# Mutating a minibinder against a DUF177 domain-containing protein from Bacteroidota

Target sequence: MPPKFWEVIKVDYLKDFIIPFRGLKAGVHQFDYVIDNRFFDSIEYAELSKGDIKVSIELTQQERMLIFDFNIEGYVEVSCDRCLGKFNQEIAGSAKLIVKFGEDWVEESDEVIVIPEAEHQFDVSKYLYEYIVLLLPMRRIHPDDENGATTCDEDIVKRLGHHPVNSGTDPRWDVLLKLKK

Starting minibinder: QSEREELLETIYEIGERYMAAAYAARSRRRRLAAIQLVEGLRELLAIVYFGNISPDELRRILRQYQ

This is the structural model for those sequences.
């Protein structure tokens, strides 16, 4: 009997985000995605882990460039700034990405990317992740109820209060101090 | 309103400005730089909410973003 090979089925979820534009006619093409934990698990260093996001990408294919129009709507599970409990944050927005053809890969101003003329496909996944992150609000706190009271777990808020031990040596300070522009 | 709450609102306002600039950014390099700054400000939020930081030290750090 021949030896059985264990079959490693690589679930490369991100392969669906590679758009094979070479075989498309000139004009407008539509690509639809649902983003969930599988997408976030596939992104290196992702800060997000769960969500349910509908993404519609309209590709306008022209002779010398590609125009990607992203429409994003759904929710992402985030941690509350105040209590660390999870809640679903709604997001919605749009973004545009323009890809031109040239000699080498170049990411330039004006949301223009240059890719080699020999390329026949384009991976939108990393740009999509960046757009999703940017649609999240800076303030992420459980909404108040209809009476203006917090919906955070108040016992957790009390227990997460100050500890006098974190002074002067927090390594997070080093990261913040490096954020000069 | 406590001094700490005022400083938290300042961090949120700075972060909203960076997020708006990142969304309007024309280059990926500028967009990623702004995302990194926002992540740093969110780490600062965690320190203010759960750590021990003096208001004077927080003000010193925030001046670097303004």
């Amino acid at each position: 009997m021949p030896p059985k090979f264990w079959e490693v089925i690589k679930v490369d979820y991100l392969k669906d985000f590679i758009i094979p534009f070479r075989g498309l006619k000139a004009g407008v093409h539509q690509f639809d995605y649902v983003i969930d934990n599988r997408f976030f698990d596939s992104i290196e260093y992702a800060e997000l882990s769960k969500g349910d996001i509908k993404v519609s990408i309209e590709l306008t294919q022209q002779e010398r460039m590609l125009i990607f129009d992203f429409n994003i709507e759904g929710y992402v599970e985030v941690s509350c700034d105040r209590c660390l409990g999870k809640f679903n944050q709604e997001i919605a927005g749009s973004a545009k990405l323009i890809v031109k053809f040239g000699e080498d890969w170049v990411e330039e101003s004006d949301e223009v990317i240059v890719i080699p003329e020999a390329e026949h496909q384009f991976d939108v996944s990393k740009y999509l992740y960046e757009y999703i992150v940017l649609l999240l609000p800076m303030r992420r706190i459980h909404p108040d109820d209809e009476n203006g009271a917090t919906t955070c777990d108040e016992d957790i808020v009390k227990r997460l209060g100050h500890h006098p031990v974190n002074s002067g040596t927090d390594p997070r300070w080093d990261v913040l101090l490096k954020l000069k522009k | 309103q406590s001094e700490r709450e005022e400083l938290l609102e300042t961090i949120y306002e700075i972060g909203e400005r960076y997020m708006a600039a990142a969304y309007a950014a024309r280059s990926r390099r500028r967009r990623l730089a702004a995302i990194q700054l926002v992540e740093g400000l969110r780490e600062l939020l965690a320190i203010v909410y759960f750590g021990n930081i003096s208001p004077d030290e927080l003000r010193r750090i925030l001046r670097q973003y303004q």

Every structure and binding effect described here was inferred by computation, and none was measured.

## R to L at position 28, R to N at position 42

Predicted binding after these mutations was far weaker. Binder R28 had formed salt bridges with target E107 and E130, while binder R42 had paired with D81 and hydrogen-bonded to the M138 backbone. The candidate could not be placed reliably on the target. Losing charge pairs was a plausible cause, though the two mutations could not be separated.

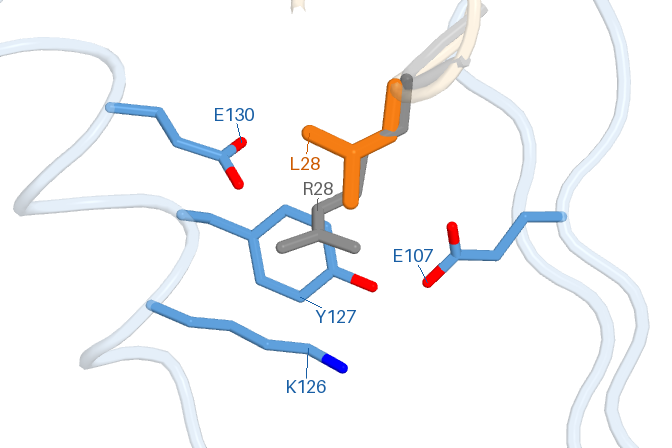
R to L at binder position 28, overlaid on the earlier pose near target E107, K126, Y127 and E130, with the old side chain gray, the new one orange and target residues blue. Dashes in these pictures mark polar contacts in a single prediction; the description keeps to bonds found in a majority of the models.

## E to I at position 16

In this variant, modelled recognition of the target was poorer. E16, in the binder's first helix, had rested against target M138. The isoleucine lay against R172 and V175 instead, and the binder shifted. A purely hydrophobic side chain may have favored this other surface at the expense of the original fit.

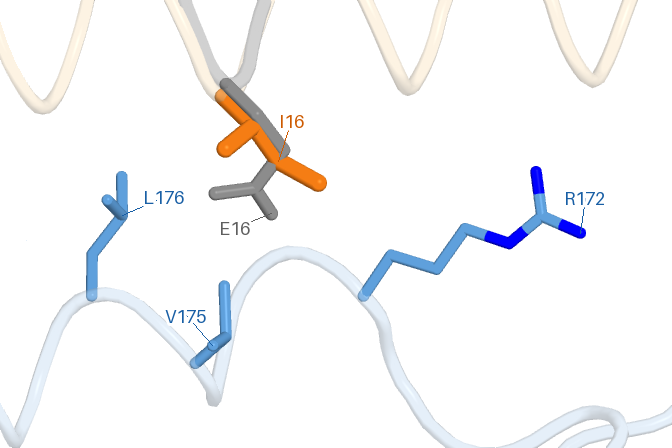
E to I at position 16, with target R172, V175 and L176.

## A to V at position 25

With valine in this binder loop, predicted affinity increased, and the candidate became the parent sequence. Neither side chain made a lasting target contact, so any effect was presumably indirect. The pose shifted, bringing binder R4 to target R82 and L160, and binder L8 onto D81.

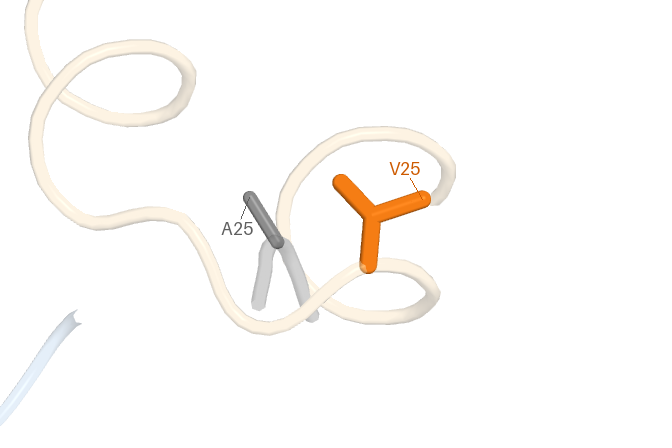
A to V at position 25, with no target residue near enough to draw.

## R to K at position 4

By the model's reckoning, this candidate bound about as well as the parent sequence, which was retained. Binder R4 had hydrogen-bonded to the backbones of target D81 and R82 and leaned on L160; lysine kept only the R82 bond. As the pose shifted, binder E43 gained a salt bridge with target R172 while binder I47 lost contact with it, changes that may have offset each other.

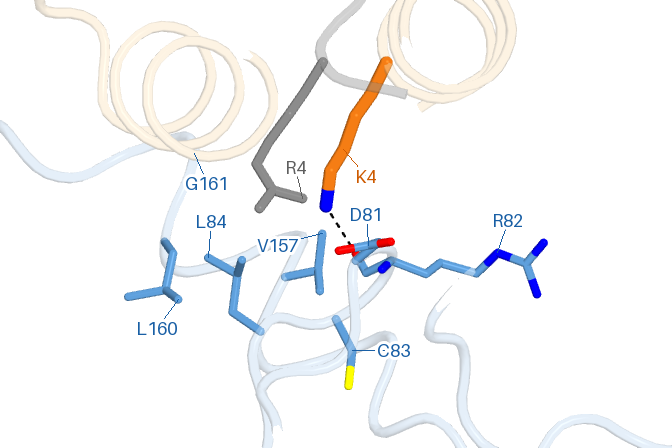
R to K at position 4, with target residues including D81, R82 and L160.

## E to L at position 16, A to G at position 34

For this candidate, computed affinity fell sharply. In the current parent sequence, binder E16 formed a salt bridge with target R139. Leucine went to R172 and W173 in a different pose, echoing the earlier isoleucine. Binder position 34 had no persistent contact either way, but glycine could have loosened the second helix, so the leucine was not necessarily the sole cause.

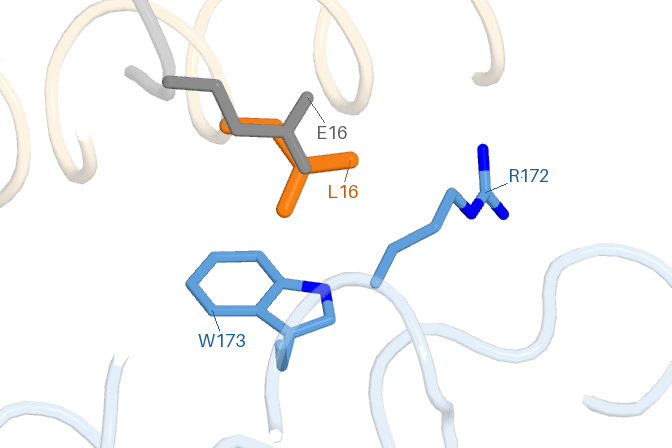
E to L at position 16, with target R172 and W173.

## E to H at position 39

Predicted binding after this mutation was about the same, and it was not carried forward. E39, on the binder's second helix, had paired with target R140 but also sat near the like-charged E47. Histidine simply packed against E47. Giving up an attraction and a repulsion together probably left little net change.

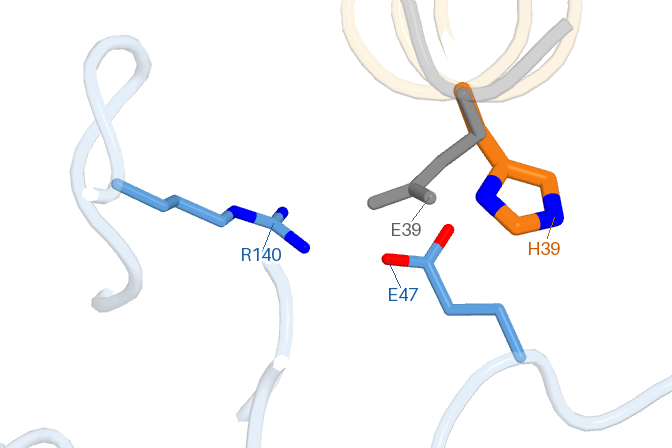
E to H at position 39, with target E47 and R140.

## I to A at position 35

In this variant, modelled recognition was essentially intact, and the parent sequence stayed in place. Binder I35 had covered target V133 and L134, whereas alanine only grazed V133. That hydrophobic contact looked useful but apparently contributed little in this pose.

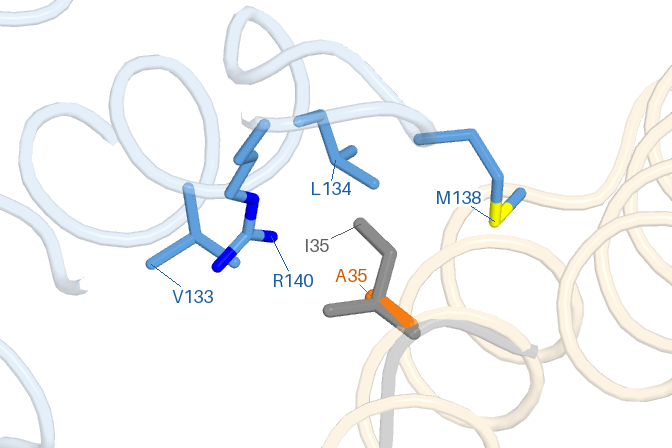
I to A at position 35, with target V133, L134, M138 and R140.

## I to K at position 47, I to A at position 53

With this pair, predicted affinity dropped far below that of the parent sequence. Both binder isoleucines had packed against target D170 and W173, and I47 also against R172. No dependable pose emerged for the candidate. Adding a positive charge near R172 and removing bulk from the tryptophan could each have been costly.

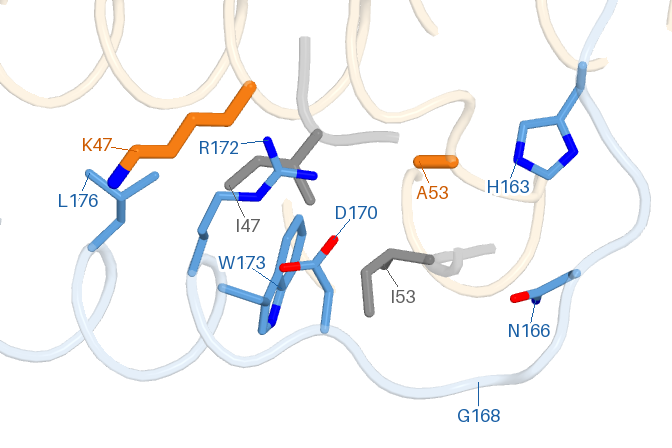
I to K at position 47 and I to A at position 53, overlaid on the earlier pose near target D170, R172 and W173.

## Y to R at position 23, S to Q at position 54

By the model's reckoning, this candidate was a stronger binder, and it became the parent sequence. Binder Y23 had held no stable contact in the previous parent, but arginine packed on target L134 and hydrogen-bonded to the L134 and L136 backbones, a natural role for a long hydrogen-bond donor. Position 54 merely exchanged a glancing contact with target H163 for one with N166.

The pose shifted, settling binder E16 on M138 and binder M19 on L134, while the R4 and L8 contacts gained earlier dropped away. The arginine seemed the likelier contributor, but neither mutation was tested alone.

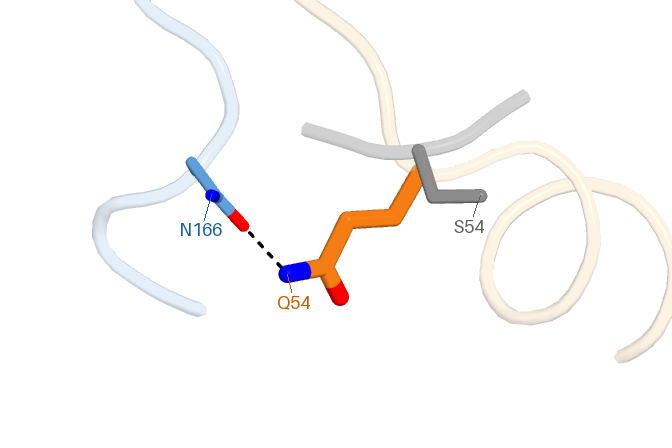
S to Q at position 54, with target N166.

## Y to R at position 49

For this candidate, computed affinity stayed about level, and the tyrosine was kept. Arginine preserved the packing on target D81 and R82 and added a hydrogen bond to the D81 backbone. Binder F50 lost its contact with R82, however, and binder I53 left V165, perhaps cancelling the gain.

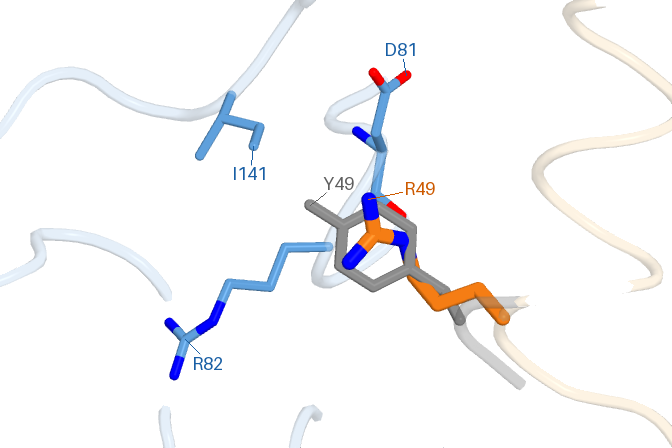
Y to R at position 49, with target D81, R82 and I141.

## Y to H at position 12, N to R at position 52

Predicted binding after these mutations was weaker. Binder Y12 had hydrogen-bonded to target D81 and packed on D81, M138 and R139. Histidine bonded to D81 and R139 but no longer covered M138. In the binder's loop, R52 replaced the asparagine's faint contacts with a salt bridge to target D174. The accompanying shift cost binder E16, M19 and R23 contacts with M138 and L134, which may have outweighed the new bonds.

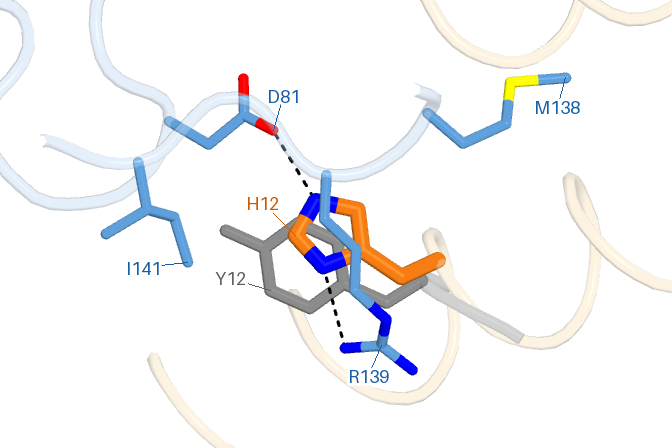
Y to H at position 12, with target D81, M138, R139 and I141.

## Y to H at position 12, I to L at position 35

In this variant, modelled recognition was poorer. Binder H12 kept all of the tyrosine's partners, and binder L35 reached target V133 as well as L134. These contacts did not explain the decline, although elsewhere binder R26, L45 and I53 lost packing on target E111, M138 and V165, respectively.

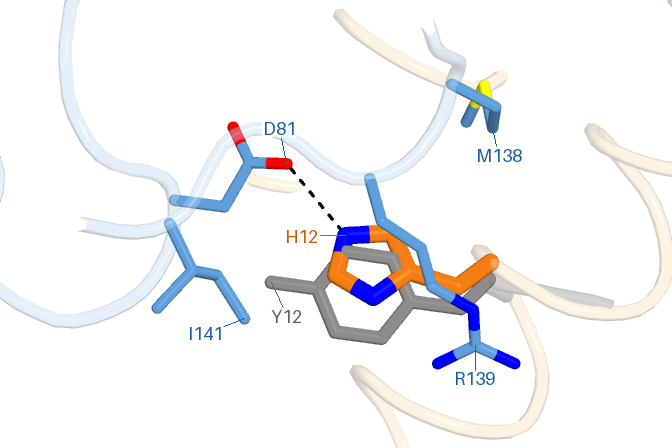
Y to H at position 12, beside target D81, M138, R139 and I141.

## Y to H at position 12, F to L at position 50

With these mutations, predicted affinity decreased greatly. Binder F50 had sat against target R82, L84 and L160, and leucine left all of them, only brushing H163. H12 still bonded to D81. The missing ring at position 50 might account for the larger loss here. Histidine at 12 was common to these weaker candidates, making it suspect, but it was never tested alone.

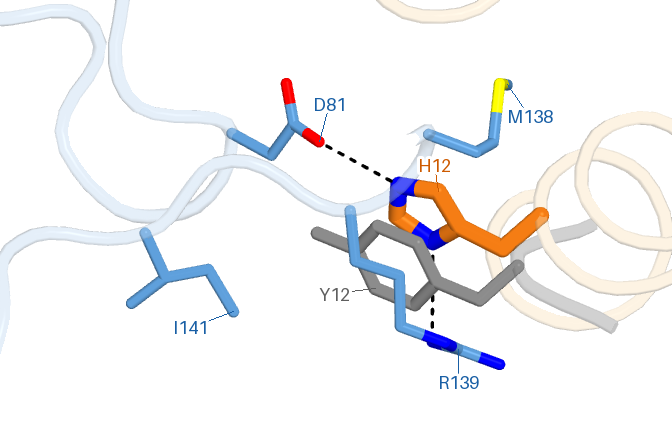
Y to H at position 12, shown with target D81, M138, R139 and I141.

## L to F at position 37, F to Y at position 50

By the model's reckoning, this candidate was about as good a binder as the parent sequence, which it did not replace. Binder F37 rested on target L179, as leucine had. Y50 stayed against R82 and L160, traded L84 for G161, and hydrogen-bonded to the R82 backbone. That fitted the idea that this site suited an aromatic ring.

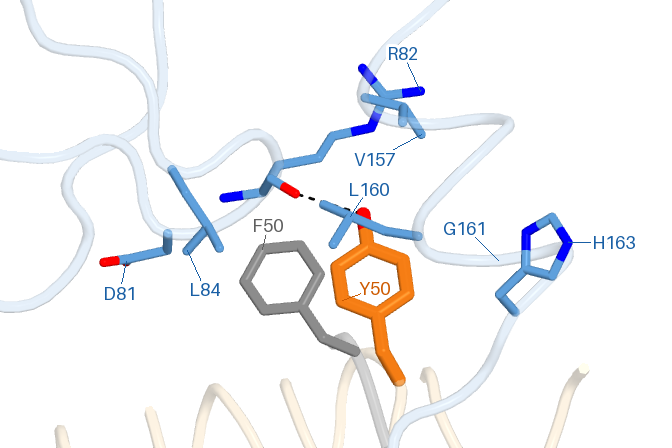
F to Y at position 50, with target residues including R82, L84, L160 and G161.

## E to R at position 39, Q to G at position 54

For this candidate, computed affinity held roughly level, and neither mutation was adopted. Binder R39 turned the repulsion with target E47 into a salt bridge, while glycine gave up the slight touch of Q54 on target N166. Binder R23 also lost its bond to the L136 backbone. The better charge match brought no evident net benefit in this pairing.

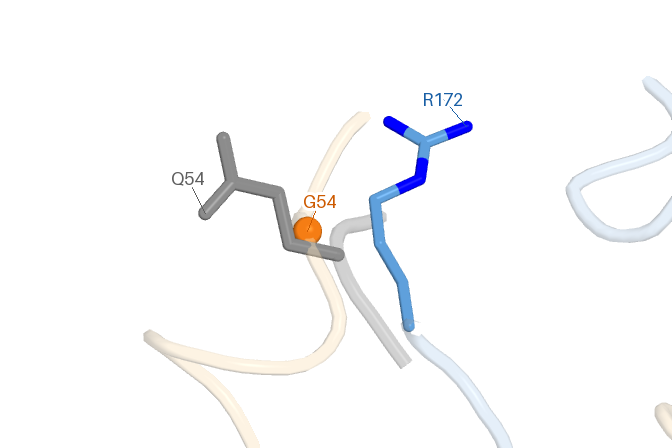
Q to G at position 54, with target R172.

## R to K at position 4

Predicted binding after this mutation, now made in the newer parent sequence, was again about the same, so arginine remained. Binder R4 no longer had a lasting contact, and lysine only skimmed target G161, H162 and H163. The position seemed peripheral in this pose.

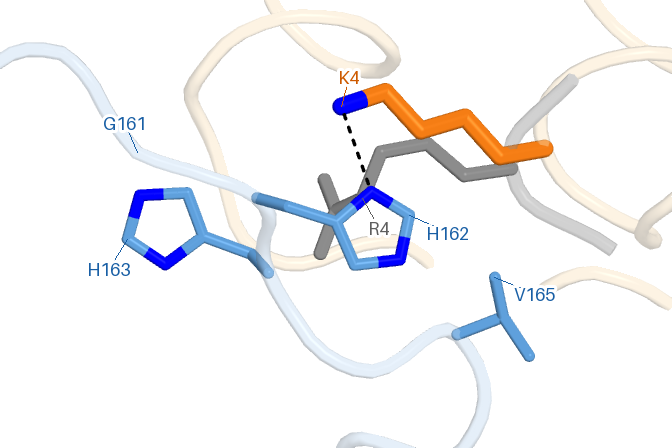
R to K at position 4, with target G161, H162, H163 and V165.

## L to A at position 37, L to F at position 41

In this variant, modelled recognition was largely intact, and the parent sequence was unchanged. Alanine at binder position 37 nearly let go of target L179. Meanwhile F41 packed on L176 and L179, whereas the leucine had only grazed M138. The larger side chain may have compensated for the smaller one a helical turn away.

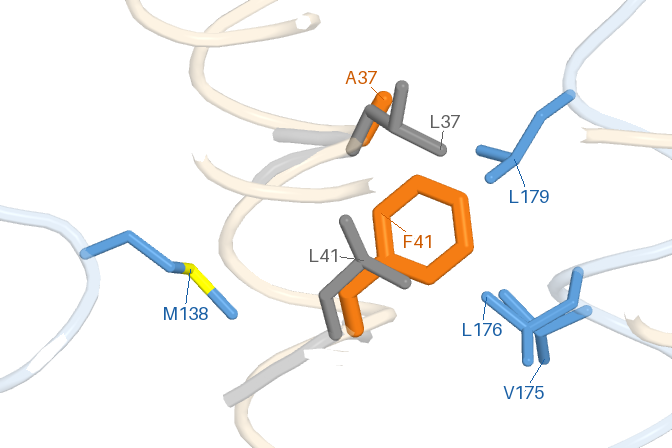
L to A at position 37 and L to F at position 41, with target M138, V175, L176 and L179.

## L to S at position 41, Y to F at position 65

With this pair, predicted affinity fell far below that of the parent sequence. Binder S41, like the leucine, scarcely met target M138, and F65 in the third helix kept the contact with K180 while adding L179. The contacts offered little explanation. Serine may have disturbed the binder's own hydrophobic packing, though an effect of the lost tyrosine hydroxyl could not be excluded.

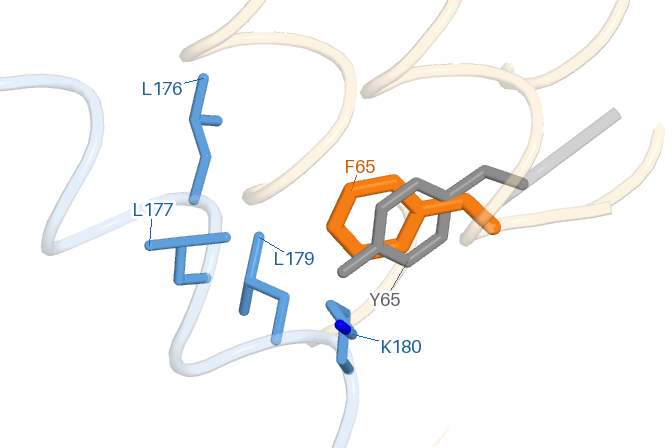
Y to F at position 65, with target L176, L177, L179 and K180.

## The best design

The best design carried A to V at position 25, Y to R at position 23 and S to Q at position 54. It was predicted to bind far better than the starting design, with a confidently modelled interface.

Final sequence: QSEREELLETIYEIGERYMAAARAVRSRRRRLAAIQLVEGLRELLAIVYFGNIQPDELRRILRQYQ

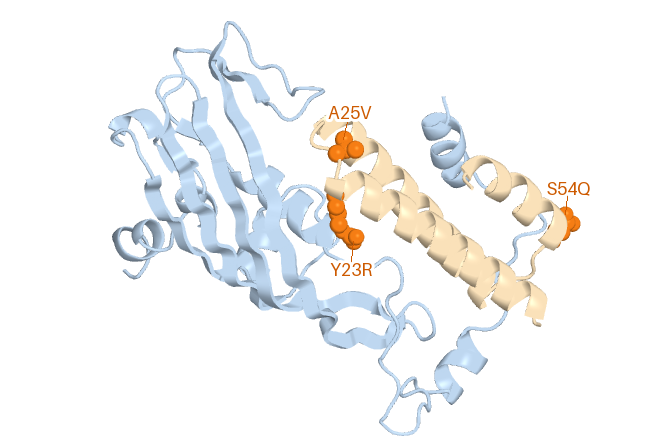
The final complex, with the target pale blue, the binder pale orange and the side chains that differ from the start as orange spheres.

## What this target wants from a binder

The predictions favored a binder anchored around target D81 and the stretch from L134 to R140. There, binder Y12 supplied a ring and a hydrogen bond to D81, R42 a salt bridge to the same residue, and R23 hydrogen bonds to the target backbone. Glutamate at position 16 met M138, and R28 paired with the acidic E107 and E130. Hydrophobic contacts completed the interface, with an aromatic at binder position 50 against target R82 and L160, I47 on W173, and I53 on V165. Valine at 25 was favored despite making no steady contact.

The predictions argued against aliphatic replacements at position 16, and against removing the arginines at 28 and 42 together or the isoleucines at 47 and 53 together. Histidine at 12, leucine at 50 and serine at 41 also looked best avoided, although each was seen only alongside another mutation. Positions 4, 37, 39, 49 and 54 tolerated the alternatives tried, as position 35 did alanine, and a new hydrogen bond or salt bridge was not in itself enough to improve predicted binding.